The binder covered a largely hydrophobic surface on a recombinase family protein from Bacillaceae: a helix near the end of the target chain, together with the short strand and loop leading into it. All structures and outcomes described here came from computation, and none rested on a binding measurement.

Target sequence: MVVIGYVRVNTLGQELELQVEKLNEYGCEKIFTEKQGGAKSEREELARALDSLREGDKLVIYKRDRLSRSTFELHKIEKELQERGIGLVFIKEQIDFTTTAGKLMLTMPGVLQNLKGT

Starting binder: HKFSKAEKKEKYKYIRDWRKDTKRMFRKALKLDVKERRARLAARRKARGLEGSPEAAAKDEAATKSNAKAMTKMALKLIRRSVRKARAYVQ

This is the structural model for those sequences.
């Protein structure tokens, strides 16, 4: 099991040290750091982090909005990691999707799809 | 693309029952997780020679309760949002 951290900042250095400190305290073995900005900026470090993860590994992020501000994208990533057998934890919100209750939370948005008559 | 009156009634009933069932299932799952966490942390304290430390036990229990509260808050938020979206789709 490898514990990988992901950090994103929207300005130079702001809150970077706090996020890294919290990820290290959690026990992250490797931390991918991304700076949001610039017109051509893509989330290459997030993609590298997601590609480096394997079944049984854990992705740890300080806050949910460091991963995405889109509720749709958050749900998509959360489900993808669950399907790959990868744990997901948000430190600030204290959300842990590796637990029985956490896994149940990932099913809750699906009620709408059931009503759409799939 | 609109539902009949009878169809709406059945879908609203489904949403209501889903909310109740999901809350019940979540509470049961969380109780299991809390029990497992307490056992794991107690074993960890024993392995570290802290079995008799009231301070270590209290710190671990506070963390367990804080996590349980945060998980409950998020689950209720997700349920309310899911119900809101489902009801809007039916209307």
């Amino acid at each position: 099991m490898v514990v990988i951290g992901y950090v994103r900042v929207n300005t130079l250095g702001q809150e970077l040290e706090l996020q890294v400190e919290k990820l290290n305290e959690y026990g992250c073995e490797k931390i991918f750091t991304e700076k949001q900005g610039g017109a051509k900026s893509e989330r290459e470090e997030l993609a590298r982090a997601l590609d480096s993860l394997r079944e049984g590994d854990k992705l740890v992020i300080y806050k949910r909005d460091r991963l995405s501000r889109s509720t749709f994208e958050l749900h998509k990533i959360e489900k993808e990691l669950q399907e790959r057998g990868i744990g997901l934890v948000f430190i600030k919100e204290q959300i842990d999707f590796t637990t029985t209750a956490g896994k149940l939370m990932l099913t809750m948005p699906g009620v709408l799809q059931n009503l759409k008559g799939t | 693309h609109k539902f009949s009156k009878a169809e709406k009634k059945e879908k609203y009933k489904y949403i209501r029952d889903w909310r109740k069932d999901t809350k019940r299932m979540f509470r049961k799952a969380l109780k299991l997780d809390v029990k497992e966490r307490r056992a794991r942390l107690a074993a960890r304290r024993k392995a570290r020679g802290l079995e008799g430390s009231p301070e270590a036990a209290a710190k671990d229990e506070a963390a367990t309760k804080s996590n349980a509260k945060a998980m409950t808050k998020m689950a209720l938020k997700l349920i309310r949002r899911s119900v809101r979206k489902a009801r809007a789709y039916v209307q």

The binder laid two helices against this surface. Its W18, F26, M71 and L78 gathered around the target's A101, L104, M105, M108 and V111. At one end, binder D33 hydrogen-bonded to target T99 and T100; at the other, binder K11, Y14, I15 and Y89 surrounded target L115. Each trial made replacements in the current lead, initially the starting binder, and was compared with it.

## Trial 1: A29I+N67I

Binder A29 rested on target T100 and A101, while N67 hydrogen-bonded to the backbone of target Q94. Predicted affinity fell. I29 kept the same partners, but I67 could only lie against Q94, and binder D33 lost a hydrogen bond to T100. These polar losses may have outweighed the added hydrophobic bulk.

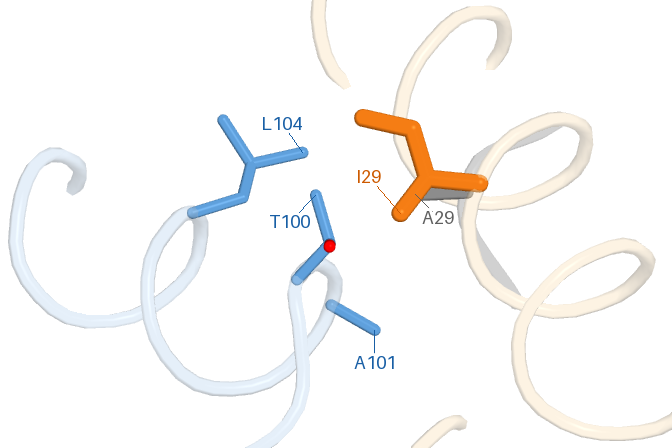
A29I beside target T100, A101 and L104, with the old side chain gray, the new one orange and target residues blue. Throughout, dashed lines are the polar contacts of just the one model drawn; the text goes by what most predictions agree on, which may be fewer bonds.

## Trial 2: D33H+A70L

Binder D33 hydrogen-bonded to target T99, T100 and the backbone of A101, and A70 touched target Q94. The modelled interaction became far weaker, leaving no reliable binding arrangement to inspect. Aspartate suits the exposed backbone NH groups at the start of a helix, so losing this cap was a plausible cause, though leucine could also have crowded Q94.

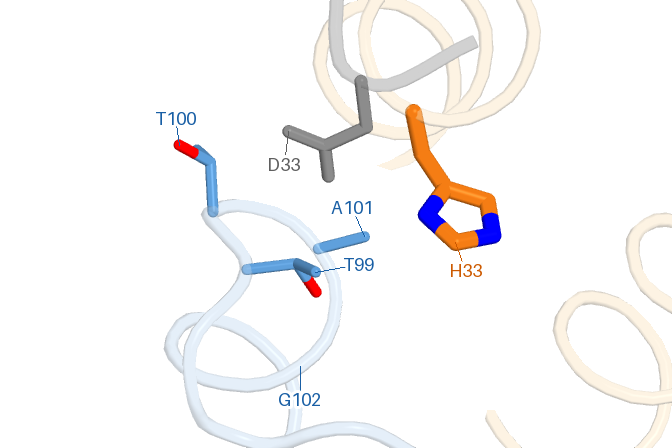
D33H with target T99, T100, A101 and G102.

## Trial 3: A75L+S82D

Binder A75 touched target M105, and S82 hydrogen-bonded to the backbone of target M108. Predicted affinity dropped. L75 still met M105, but D82 bonded to the backbone of target V111 and L112 instead, and binder L78 and I79 lost M108. The new bonds apparently came at the expense of central packing.

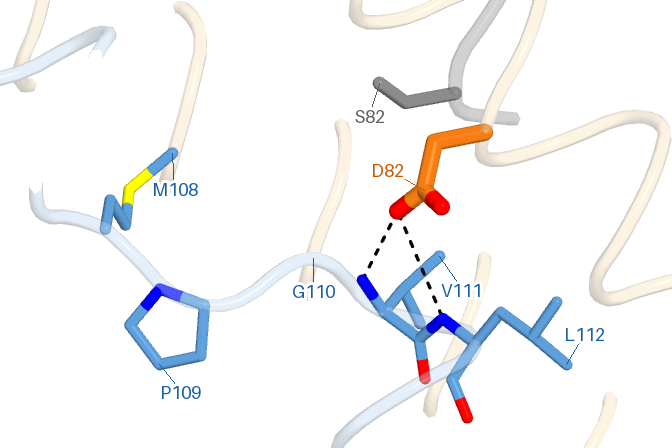
S82D along target residues M108 to L112.

## Trial 4: I15N+A70Q

Binder I15 lay against target L115, and A70 against target Q94. The modelled interaction weakened. Q70 stayed on Q94, but N15 found no lasting partner, and binder K11 and Y14 also let go of L115. Polar asparagine was probably a poor neighbour for that leucine.

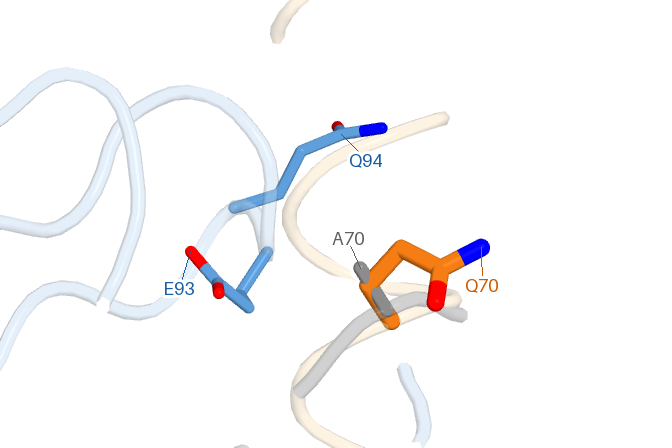
A70Q near target E93 and Q94.

## Trial 5: K11L+Y89L

Binder K11 touched target L115, while Y89 spanned target L112, L115 and K116. The pair lowered predicted affinity. L11 shifted to target T118, and L89 only grazed L112. Both shorter side chains left L115, suggesting that reach mattered here as well as hydrophobicity.

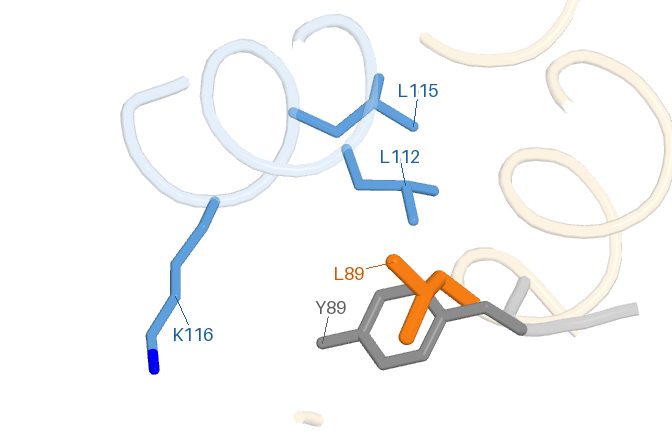
Y89L with target L112, L115 and K116.

## Trial 6: K11H+Y89V

The same binder residues, K11 and Y89, flanked target L115 before these replacements. A weaker modelled interaction resulted. H11 touched both L115 and target T118, but V89 kept only L115, losing target L112 and K116. Valine was probably too small to cover the area under the tyrosine ring.

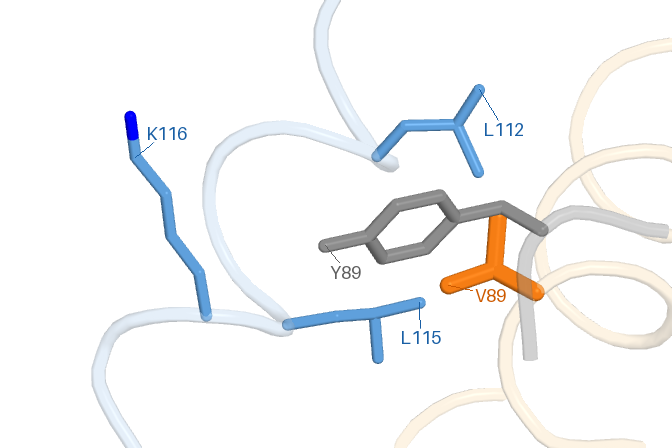
Y89V with target L112, L115 and K116.

## Trial 7: L32Y+N67Y

Binder L32 had no persistent target contact, and N67 bonded to the backbone of target Q94. Predicted affinity was essentially unchanged, and the current lead stayed. Y32 brushed target T100, while Y67 hydrogen-bonded to target T99, perhaps making up for the bond lost at Q94.

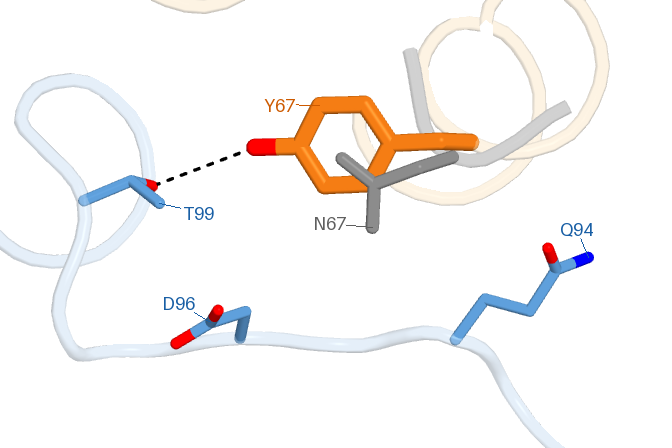
N67Y near target Q94, D96 and T99.

## Trial 8: F26I+Y89V

Binder F26 sat among target A101, L104, M105 and M108, and Y89 covered target L112, L115 and K116. The modelled interaction got weaker. I26 retained only L104, V89 only K116, and binder S82 lost its bond to M108. Neither branched side chain seemed able to fill an aromatic ring's space.

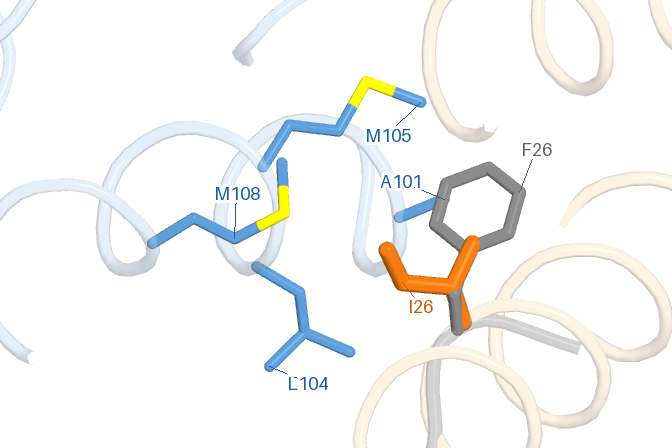
F26I among target A101, L104, M105 and M108.

## Trial 9: L78Y+Y89R

Binder L78 contacted target M105 and M108, while Y89 lay across target L112, L115 and K116. Predicted affinity held about level, so neither replacement was kept. Y78 preserved both methionine contacts, reached target H75 and P109, and hydrogen-bonded to target R64 and E78. R89 kept only L112, so a gain at one position may have cancelled a loss at the other.

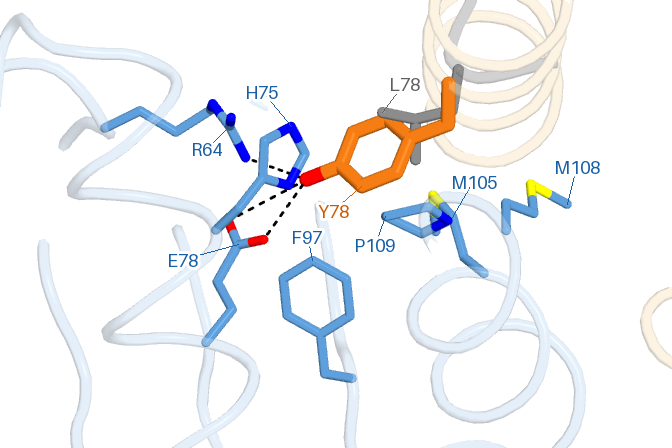
L78Y with target R64, H75, E78, M105, M108 and P109.

## Trial 10: L78A+A86G

Binder L78 leaned on target M105 and M108, whereas A86 only skimmed target V111, L112 and L115. Predicted affinity declined. A78 made no stable contact, G86 remained marginal, and binder F26, L30 and M71 each lost a partner. Removing leucine probably hollowed the core, and glycine may have loosened the binder's helix.

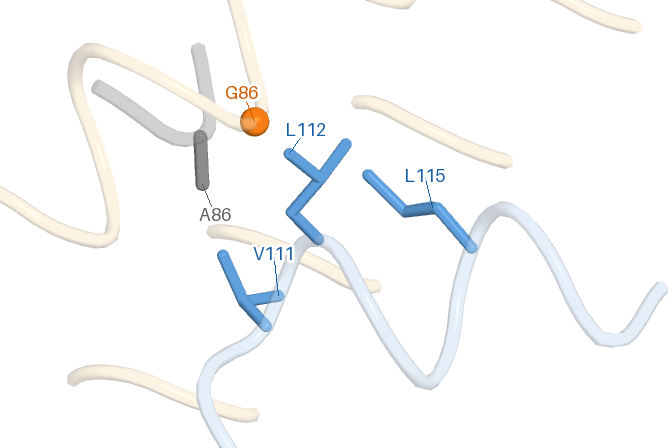
A86G near target V111, L112 and L115.

## Trial 11: D33E+M71R

Binder D33 bonded to target T99, T100 and A101, and M71 nestled against target I95, A101 and M105. The modelled interaction lost strength. E33 kept the backbone bonds but lost T99. R71 left its hydrophobic partners to touch target Q94 and bond to T99, suggesting that a charged group fitted methionine's site poorly.

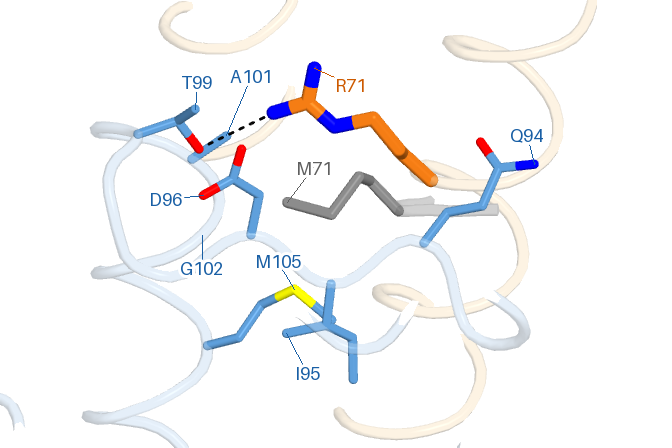
M71R with target Q94, I95, T99, A101 and M105.

## Trial 12: W18Y+D33H

Binder W18 covered target M108 and V111, while D33 capped the target helix at T99 to A101. Predicted affinity fell steeply, and no dependable complex emerged. D33H was shared with the similar collapse in trial 2, making it the likelier cause, although it was never tested alone.

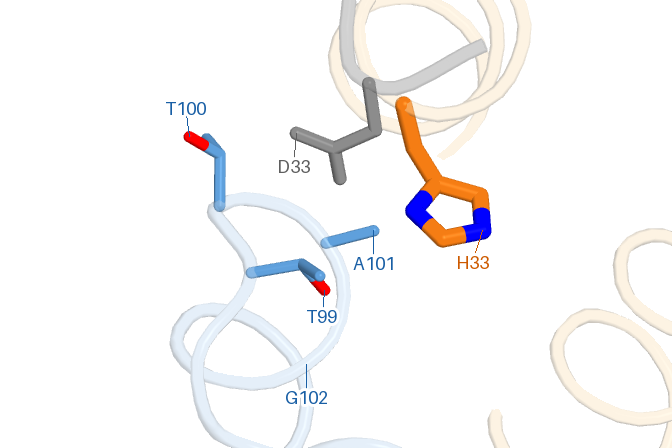
D33H against target residues T99 to G102.

## Trial 13: M74E+A75G

Binder M74 touched target I95 and M105, and A75 also met M105. Predicted affinity rose, and this design became the current lead. E74 kept I95, G75 lightly touched M105 and target M108, and binder R81 gained a hydrogen bond to target T71. The replaced residues themselves made less contact, so their packing did not explain the gain; a small repositioning of the helix might have.

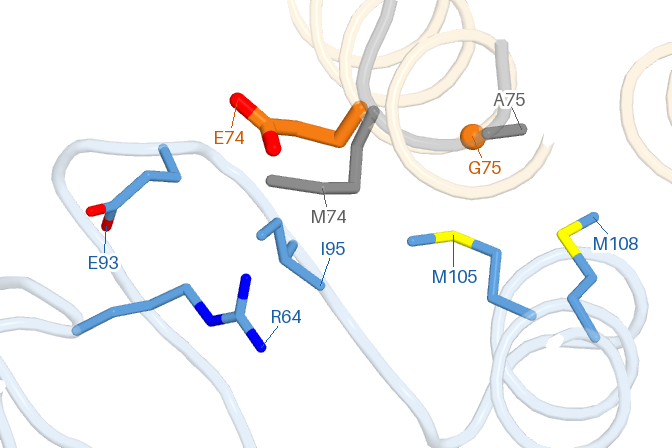
M74E+A75G with target R64, E93, I95, M105 and M108.

## Trial 14: K11V+E74R

In the current lead, binder K11 touched target L115 and hydrogen-bonded to target T118, while E74 rested on target I95. The modelled interaction grew weaker. V11 and R74 kept those hydrophobic contacts, but the T118 bond disappeared, as did binder R81's bond to target T71. Arginine may also have been repelled by nearby target R64.

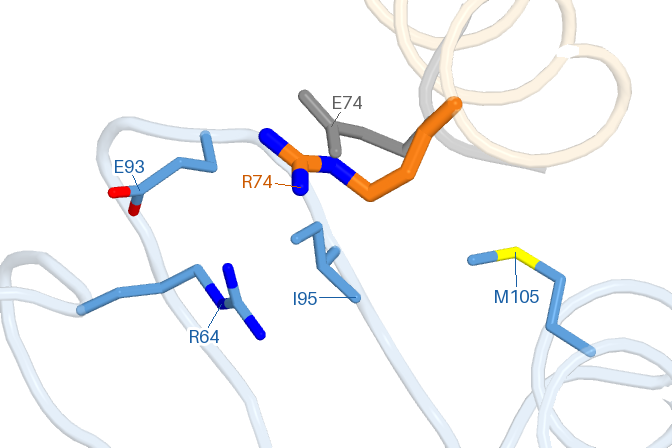
E74R near target R64, E93, I95 and M105.

## Trial 15: L32K+N67Q

Binder L32 now touched target T100, and N67 still bonded to the backbone of target Q94. The modelled interaction got stronger, and both replacements joined M74E+A75G in the current lead. K32 hydrogen-bonded to T100, while the longer Q67 kept the backbone bond and also packed against Q94. Binder E74 gained a salt bridge to target R64 and contact with M105, though binder R81 lost target T71. Better polar pairing probably helped, but neither replacement could be credited alone.

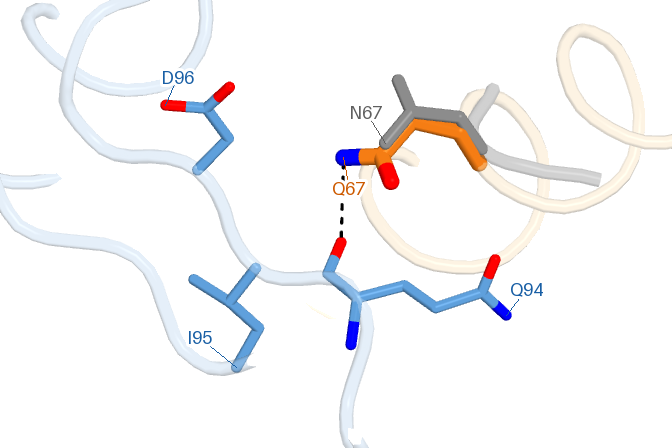
N67Q beside target Q94, I95 and D96.

## Trial 16: Q67L+A86V

Binder Q67 both bonded to and lay against target Q94, while A86 sat just at the edge of target V111, L112 and L115. Predicted affinity went down. L67 could not hydrogen-bond and scarcely reached Q94. V86 pressed on V111 and L112, but binder K11, Y14 and I15 lost contacts with target T118, N114 and L115, respectively, perhaps because valine pushed the surfaces apart.

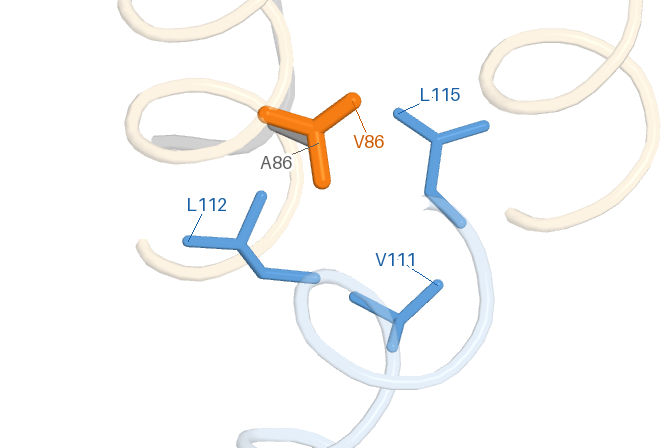
A86V against target V111, L112 and L115.

## Trial 17: Q67D+E74I

Binder Q67 held the backbone of target Q94, and E74 paired with target R64 while touching I95 and M105. The result was a weaker modelled interaction. D67 still bonded to Q94 but no longer packed against it. I74 kept both hydrophobic partners without the salt bridge, suggesting that packing alone could not substitute for glutamate's charge.

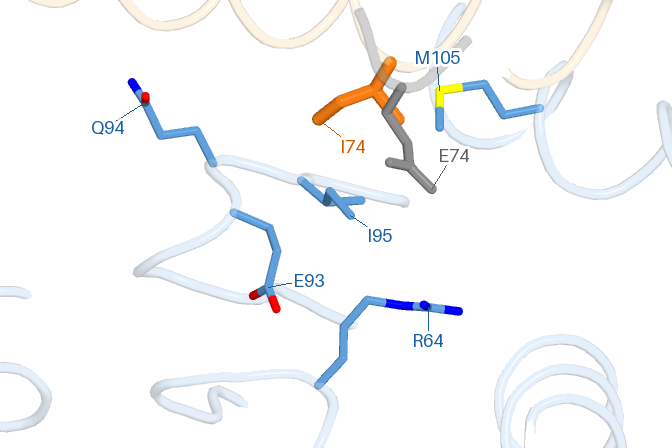
E74I with target R64, Q94, I95 and M105.

## Trial 18: I15R+E74A

Binder I15 contacted target L115, while E74 engaged target R64, I95 and M105. Predicted affinity fell sharply. R15 had no consistent partner, A74 kept only I95, and binder K11 and Y14 lost contacts at the far end of the target helix. Disrupting the L115 cluster and the salt bridge together probably accounted for the size of the drop.

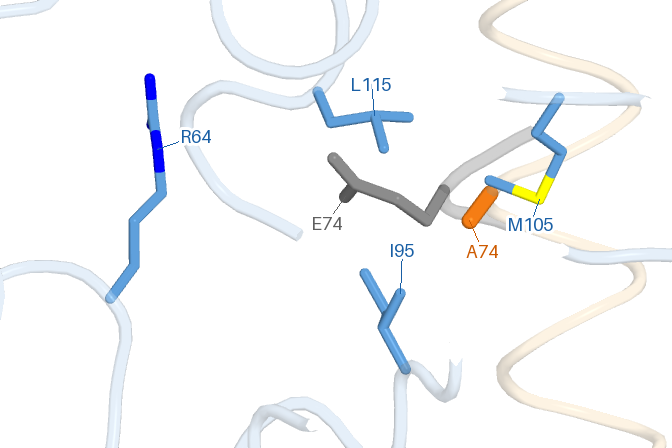
E74A with target R64, I95 and M105.

## What this target wants

The best design came from trial 15 and carried L32K+N67Q+M74E+A75G. Its modelled interface was confident, and its predicted affinity was far above that of the starting binder.

Final binder: HKFSKAEKKEKYKYIRDWRKDTKRMFRKALKKDVKERRARLAARRKARGLEGSPEAAAKDEAATKSQAKAMTKEGLKLIRRSVRKARAYVQ

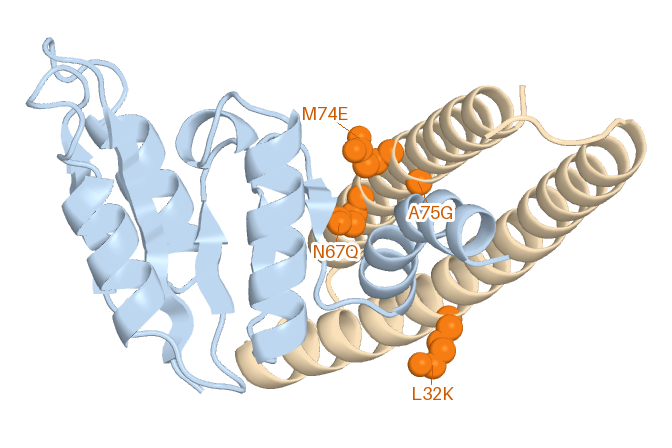
The final complex, with the target pale blue, the binder pale orange and side chains that differ from the start as orange spheres.

Because replacements came in pairs, preferences at single positions remained inferences. The predictions favored a well-filled hydrophobic centre, with binder W18, F26, M71 and L78 against the target patch around M105 and M108. Around target L115, they favored hydrophobic I15, a broad ring at binder position 89 and the long reach of K11.

Along the polar rim, the predictions favored binder D33 at the start of the target helix and S82 on the backbone of target M108. They also favored K32 beside target T100, Q67 on target Q94, and E74 facing target R64, with a small glycine next to it at binder position 75.

Designs with lower predicted affinity pointed to what to avoid in the binder: histidine at 33 above all, polar or charged residues at 15, arginine at 71, small side chains at 26, 78 or 89, purely hydrophobic ones at 67, and loss of the negative charge at 74.